Engineering a minibinder against a bacterial metal-binding protein

The target is a metal-binding protein from Pseudomonadota, or possibly one domain of it. The site considered here is built from short helical stretches and neighbouring loops, and the binder is a 68-residue helical minibinder. Nothing has been measured in the laboratory: all structures and outcomes are computed.

Target sequence: MRRPLLALALGLGLAGVAAAESATLTVHKDPNCGCCGAWVEHMTAAGFRVEVRNTHDLVSVKQAHGVPRGLASCHTAVIEGHVIEGHVPAEDVRRFLAEARSGEGLAVPGMPVGSPGMEVPGHGTDDYQVVRFRAGESGGEVYSRHP

Starting binder sequence: MTKQEIVNKFYQNAAMRSYGTIPPVKEALKLANEEHGVSEDDAEEIFRLWWHKKDLEAALNYLERALA

This is the structural model for those sequences.
């Protein structure tokens, strides 16, 4: 009796390949922002499926997504309805997505030296915080500290 | 340039907080001064809040008040 072990292996392989697709991280950035592009590379290397939306009007994007103005950075990304503002480390994004509530996001304000996509040889690393915020509210709370 | 366009130009460039964005931020403040009567002293304080105090929200709030 030939057992259909080959059919089970194909079924597992197909299911595994289909399950490899993940939610899209949509990144809004100025087309000429080099550090934004470097962050896209960081997120891609970490396994995120990334789509880039170039724009010269990031203010409208931030307003539409309720990014607190004090937390703003050079790019605004969205994944699973959550805002990821600026140079947030991929590990923080992954951990956050496992626990996030509707309307929450993460931000790294500005462009801290040494954050993902902002590595500058010979310049070390700024102390910076990842901030968890609620869209449409000012401020937020420390989610993680870096280095 | 309208008041809102000046605020947007300031915000978009100031959010990056980098040396490369100082010229376009100063241009936004120059437009606020020359076209809408924001004083040089107010422009200097807005820049100080943004760049030296690292307080983007305070700088934006000040700019909006000065343009009102």
């Amino acid at each position: 009796m030939r057992r259909p072990l080959l059919a089970l292996a194909l079924g597992l392989g197909l299911a595994g390949v289909a399950a490899a697709e993940s939610a899209t991280l949509t990144v809004h950035k100025d087309p000429n922002c080099g550090c934004c592009g470097a962050w896209v590379e960081h997120m891609t290397a970490a396994g995120f499926r990334v789509e880039v939306r170039n724009t010269h009007d990031l203010v409208s994007v931030k307003q539409a997504h309720g990014v607190p103005r004090g937390l703003a950075s050079c790019h605004t990304a969205v994944i699973e309805g959550h805002v990821i503002e600026g140079h947030v480390p991929a590990e923080d994004v992954r951990r956050f997505l496992a626990e996030a509530r509707s309307g929450e996001g993460l931000a790294v304000p500005g462009m801290p030296v040494g954050s993902p996509g902002m590595e500058v040889p010979g310049h070390g690393t700024d102390d910076y915080q990842v901030v968890r915020f609620r869209a449409g509210e000012s401020g937020g709370e420390v989610y993680s500290r870096h280095p | 340039m309208t008041k809102q366009e000046i605020v947007n130009k300031f915000y978009q460039n100031a959010a990056m907080r980098s040396y490369g964005t100082i010229p376009p931020v100063k241009e936004a403040l120059k437009l606020a001064n020359e076209e809408h009567g924001v004083s040089e002293d107010d422009a200097e304080e807005i820049f100080r809040l943004w760049w030296h105090k690292k307080d983007l929200e305070a700088a934006l709030n000040y700019l909006e008040r000065a343009l009102a």

In the starting model, helix 1 of the binder lays Asn8 against target Val59, Tyr11 against target Val59, Arg69 and Ala72, Ala15 against target Ala72 and Ser73, and Met16 against target Cys74 and Met111. Binder Gln12 hydrogen-bonds to the backbone of target His56, and binder Arg17, in a loop, rests on target Gly110. Binder helix 4 engages target Arg69 through packing by Leu60, a hydrogen bond from Asn61 and a salt bridge from Glu64.

All edits are in the binder. Each mutant is made from, and compared with, the parent sequence, meaning the best design so far.

1. The S18Y+N61Q+E64W mutant is set against the parent sequence, and its predicted binding is far inferior. Binder Ser18, a loop residue that grazes target Met111, becomes a bulky ring, while helix 4 has its polar partners for target Arg69 replaced. The mutant cannot be placed reliably, so its contacts are unknown. Tryptophan cannot form the salt bridge that glutamate makes, which may be part of the cost.

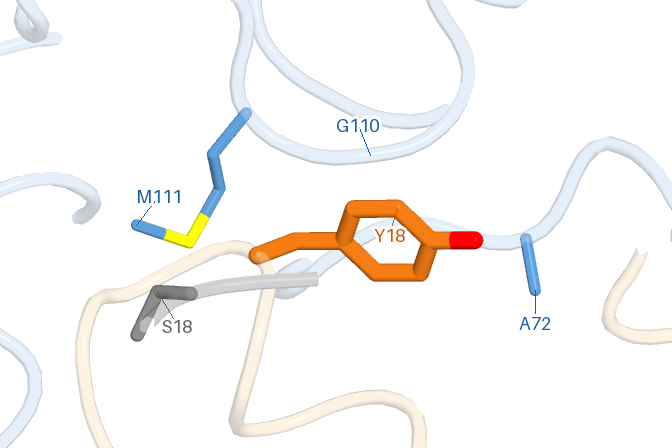
S18Y laid onto the parent's pose near target Ala72, Gly110 and Met111, with the old side chain gray, the new one orange and target residues blue. Throughout, dashed lines are the polar contacts of just the one model drawn; a bond that most other predictions lack is treated as absent in the text.

2. Applied to this binder, N13I+T21S+Y62R is predicted to be highly detrimental to binding. These positions, in helices 1, 2 and 4, make no lasting contact with the target in the parent, yet the mutant has no dependable binding mode. Contacts do not explain this, although the binder's own fold may be disturbed.

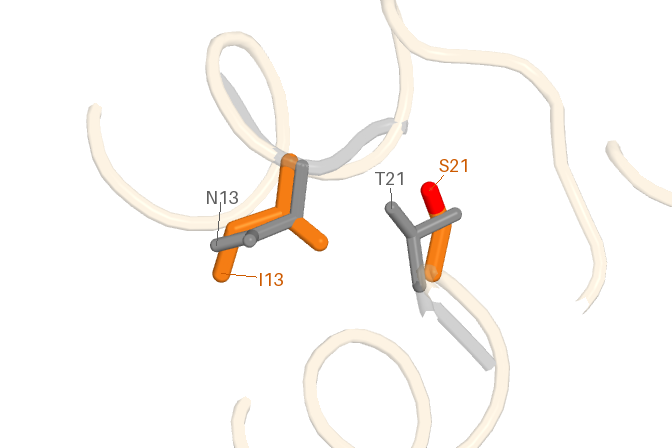
N13I+T21S laid onto the parent's pose, with no target residue close enough to draw.

3. In the modelled complex, Y11Q+A15S is a strongly affinity-reducing change. Helix 1 gives up the ring that spans target Val59, Arg69 and Ala72, and gains a hydroxyl where a methyl group meets target Ala72 and Ser73. The new geometry is uncertain, but both edits plausibly make this packing surface too polar.

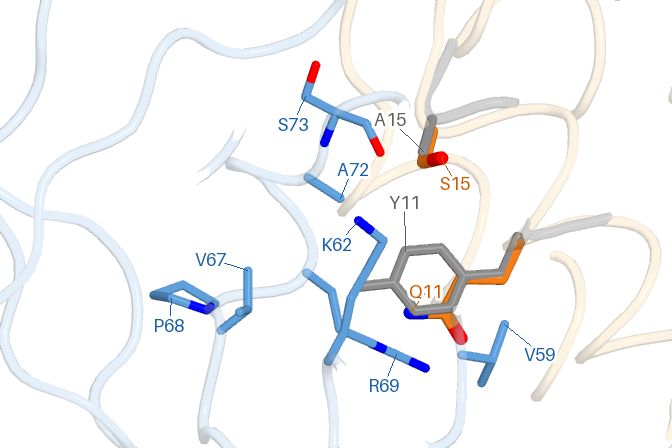
Y11Q+A15S overlaid on the parent's pose, beside target Val59, Arg69, Ala72 and Ser73.

4. Compared with the parent sequence, A15N+L60W is computed to bind much more weakly. Binder Ala15 lies against target Ala72 and Ser73, and binder Leu60 against target Arg69. Both replacements are larger, so crowding is a reasonable inference, though there is no trustworthy model of the new contacts.

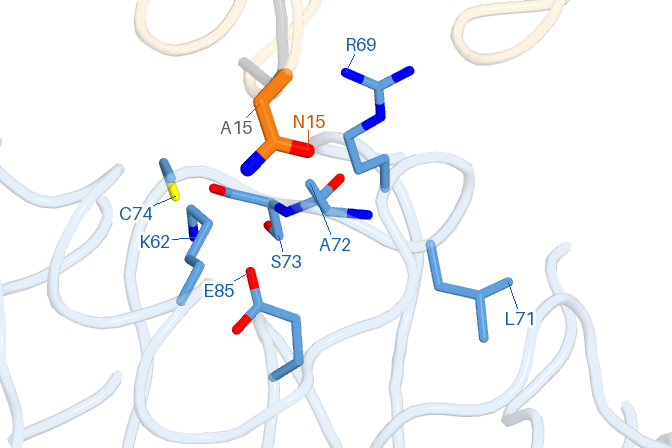
A15N overlaid on the parent's pose, near target Ala72, Ser73 and Cys74.

5. Y11W+A15N+E64D is predicted to harm binding severely. It enlarges both helix 1 residues that meet target Ala72 and shortens the helix 4 acid that pairs with target Arg69. Aspartate keeps the charge but has one less methylene, so it may not reach. The mutant's placement is too doubtful to check this.

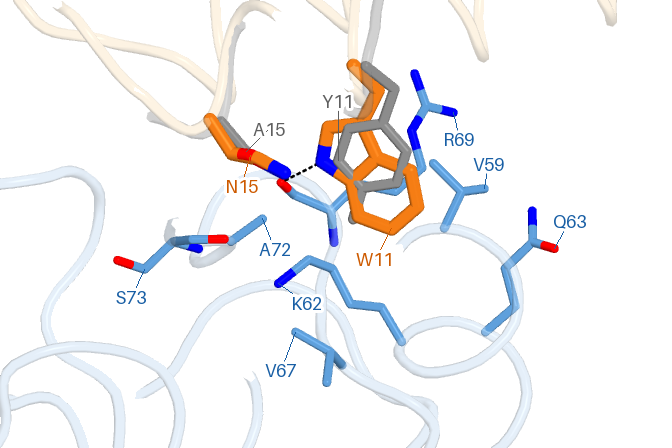
Y11W+A15N with target Val59, Arg69, Ala72 and Ser73.

6. For the binder in complex with the target, I46A+L60F+Y62R is expected to reduce affinity greatly, and no clear arrangement emerges. Of the binder residues replaced, only Leu60 steadily touches the target, at Arg69. A rigid ring may fit poorly there, but trimming Ile46 in binder helix 3 or adding a charge at position 62 could equally unsettle the fold.

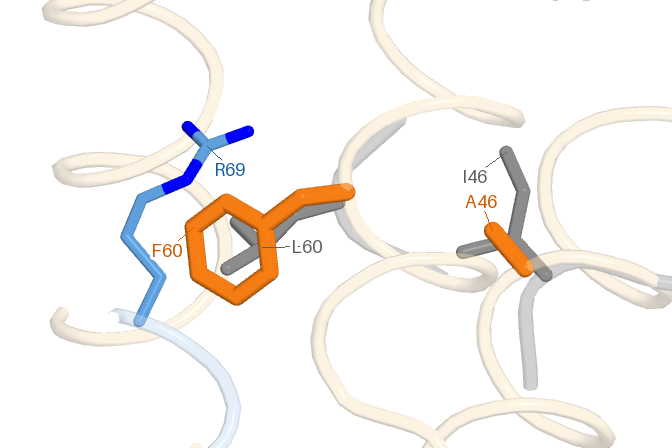
I46A+L60F laid onto the parent's pose, with target Arg69.

7. The L56I+L60M+N61H mutant is set against the parent sequence, and its predicted binding is inferior, though less drastically than in the preceding cases. In the parent's helix 4, Leu56 brushes target Arg69 and Ala72, while Leu60 and Asn61 hold that arginine by packing and a hydrogen bond. The new contacts are unresolved, but this face seems sensitive even to modest changes of shape.

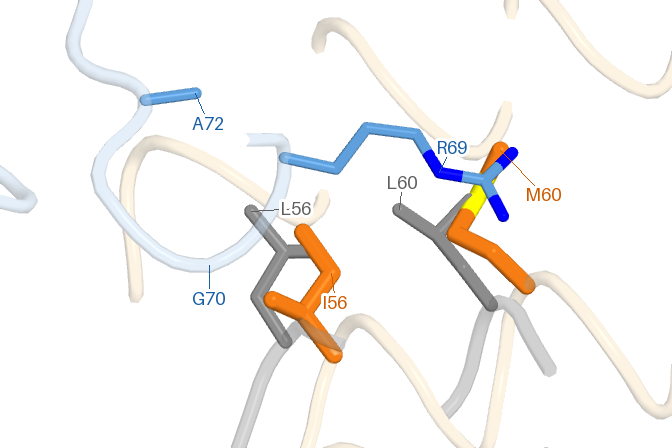
L56I+L60M with target Arg69, Gly70 and Ala72.

8. Applied to this binder, A15S+L56Q is predicted to be very damaging to binding. Binder Ala15 sits against target Ala72, and binder Leu56 skims the same residue. Polar groups are costly to bury without hydrogen-bond partners, which may be why the mutant finds no convincing fit.

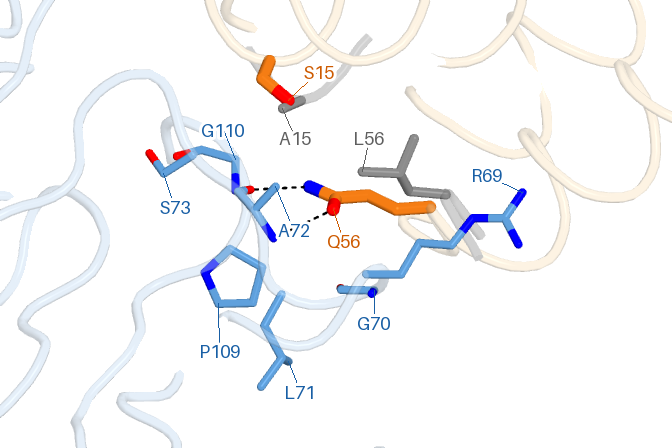
A15S+L56Q with target Arg69, Ala72 and Ser73.

9. Q12E+L56Q is a change that sharply lowers computed affinity and leaves the binder's position in doubt. The amide of binder Gln12 bonds to the backbone of target His56. If it acts as the donor, a charged glutamate cannot substitute. Because L56Q recurs here, the loss cannot be assigned to Q12E alone.

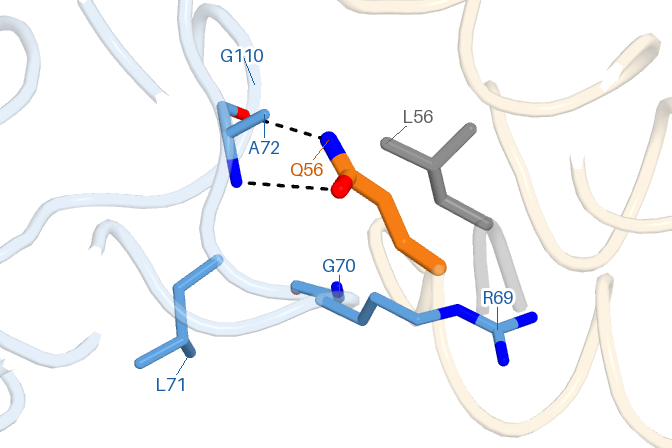
L56Q with target Arg69, Gly70 and Ala72.

10. Against the parent sequence, Y11H+E57R+N61G shows far poorer predicted binding. The packing ring of helix 1 shrinks, and glycine removes the hydrogen bond to target Arg69 while probably loosening helix 4. Binder Glu57, which lightly touches target Gly70 and Ser138, reverses its charge. With no reliable structure for the complex, any of these edits could be responsible.

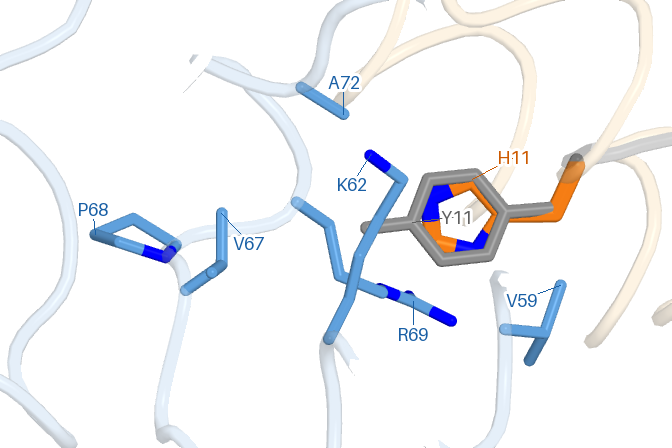
Y11H overlaid on the parent's pose, beside target Val59, Arg69 and Ala72.

11. A15L+L60Y is predicted to be strongly detrimental to binding, and the docking is again uncertain. Leucine keeps binder position 15 nonpolar against target Ala72 and Ser73, while tyrosine brings a ring to the position facing target Arg69. Together with mutant 4, this suggests that at least one of these positions has little room to spare.

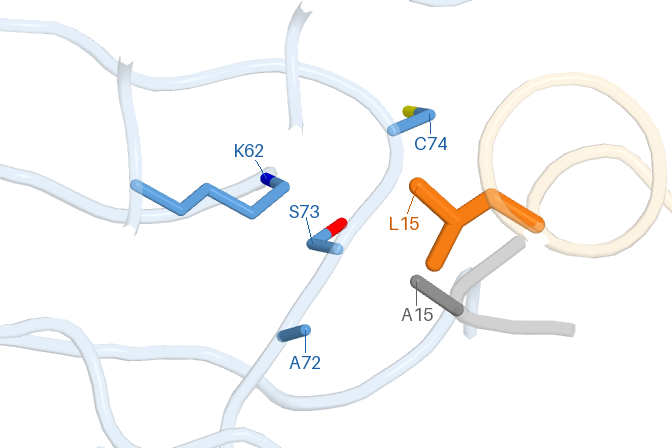
A15L with target Lys62, Ala72, Ser73 and Cys74.

12. In the modelled complex, T21V+P24S+A43V is an affinity-enhancing change. These positions in helices 2 and 3 have no persistent target contact before or after, and binder Asn8 even loses its packing against target Val59. Contacts therefore do not explain the gain, which may arise within the binder's fold. This mutant becomes the parent sequence.

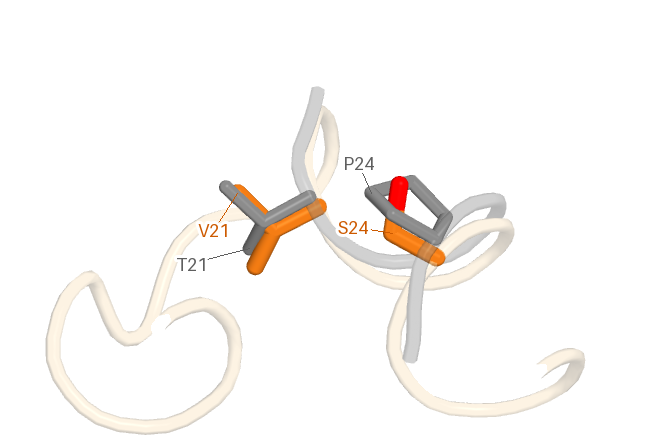
T21V+P24S, with no target residue near enough to show.

13. The S24P+N33S+K53D mutant is set against the new parent sequence, and its predicted binding is far inferior. None of the replaced residues, in helices 2 and 3, steadily engages the target, yet the complex becomes ill defined. The cause is presumably indirect. The restored proline need not be to blame, since the starting design also carries it.

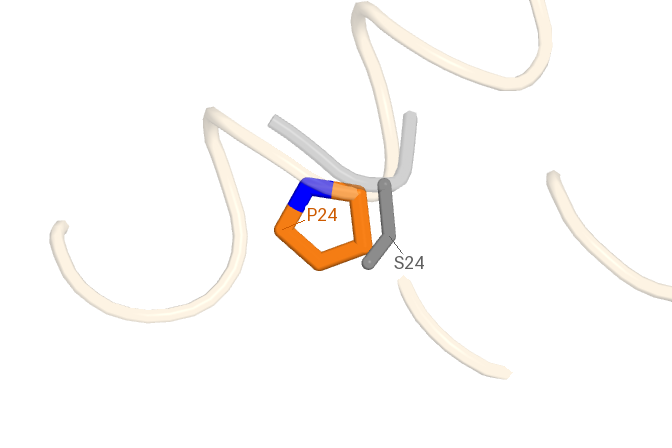
S24P, with no target residue close enough to draw.

14. Applied to this binder, P23E+N61Q is predicted to be beneficial for binding. Position 23 in helix 2 stays out of the interface. Binder Gln61 only grazes target Arg69, giving up the asparagine's hydrogen bond, but binder Glu57 now lies against that arginine and forms a salt bridge with it. This exchange may drive the gain, though removing a helix 2 proline could also help. The result further suggests that N61Q is not the main fault in mutant 1. Both edits are carried forward.

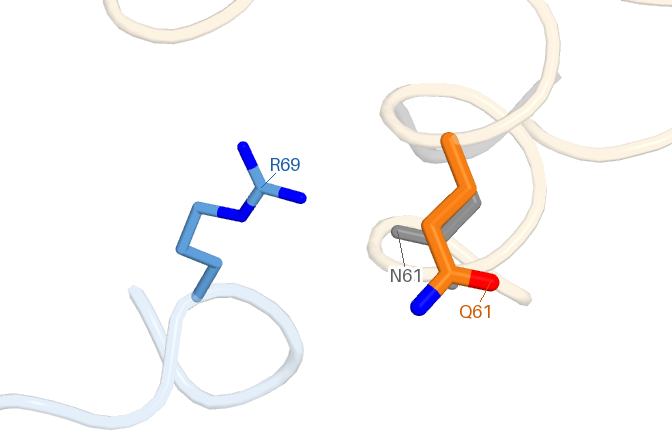
N61Q with target Arg69.

15. For the binder in complex with the target, E57D+L60M+E64K is expected to cut affinity steeply. Every edit alters a helix 4 partner of target Arg69: one acid is shortened, the leucine becomes a more flexible methionine, and the other acid turns positive. No firm placement results. Lost salt bridging and charge repulsion are likely contributors, and the parent sequence is retained.

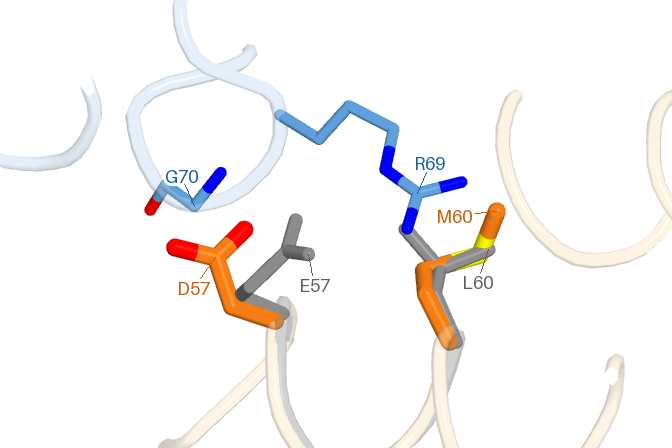
E57D+L60M laid onto the parent's pose, with target Arg69 and Gly70.

16. Compared with the parent sequence, N13L+F47Y is computed to have superior binding. Neither position, in helices 1 and 3, holds a target contact before or after. However, binder Gln12 gains a hydrogen bond to the backbone of target Leu58. Leucine favors a helix more than asparagine does and may steady this neighbouring glutamine, but its effect cannot be separated from that of F47Y. Both edits are kept.

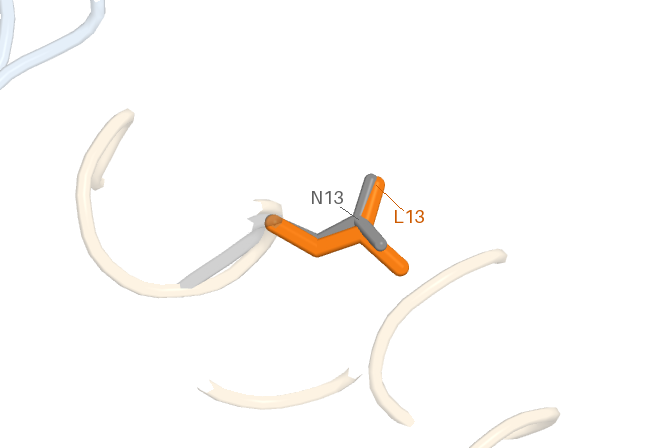
N13L, with no target residue near enough to show.

The best design is mutant 16, which carries N13L+T21V+P23E+P24S+A43V+F47Y+N61Q relative to the start. It is predicted to bind far better than the starting design, and its interface is modelled with confidence.

Final binder sequence: MTKQEIVNKFYQLAAMRSYGVIESVKEALKLANEEHGVSEDDVEEIYRLWWHKKDLEAALQYLERALA

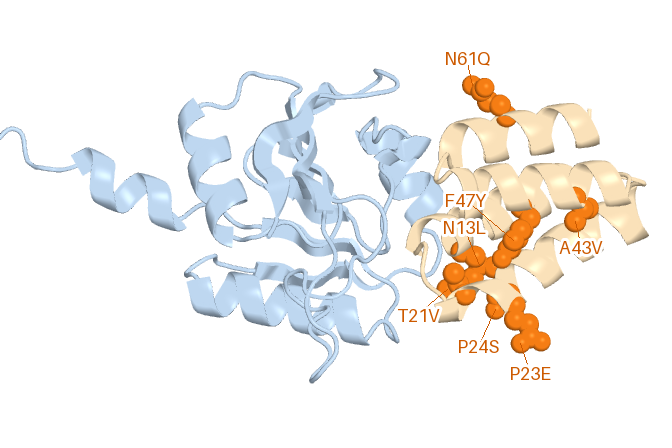
The whole final complex, with the target pale blue, the binder pale orange and the side chains that differ from the start as orange spheres.

Against this target, the predictions favor a binder that combines close packing from helix 1 with acidic partners for target Arg69 on helix 4. On helix 1, they favor a tyrosine ring at position 11 across target Val59, Arg69 and Ala72, an amide at 12 for the backbone of target His56 and Leu58, and a small alanine at 15 against target Ala72 and Ser73. In the final model, binder Met16 lies on target Cys74 and Met111 and shares a backbone hydrogen bond with the latter, binder Arg17 meets target Pro109, and binder Asn8 again touches target Val59. These last three binder positions are never varied.

On helix 4, the favored arrangement is Leu60 flanked by Glu57 and Glu64, all engaging target Arg69, while the hydrogen bond from binder position 61 appears dispensable. The predictions discourage enlarging binder Ala15, replacing Tyr11 or Leu60, making Leu56 polar, and shortening these glutamates or reversing their charge, although each warning rests on combined edits. The predicted gains come from keeping this core and editing mostly outside the interface, where other changes can nevertheless be very costly.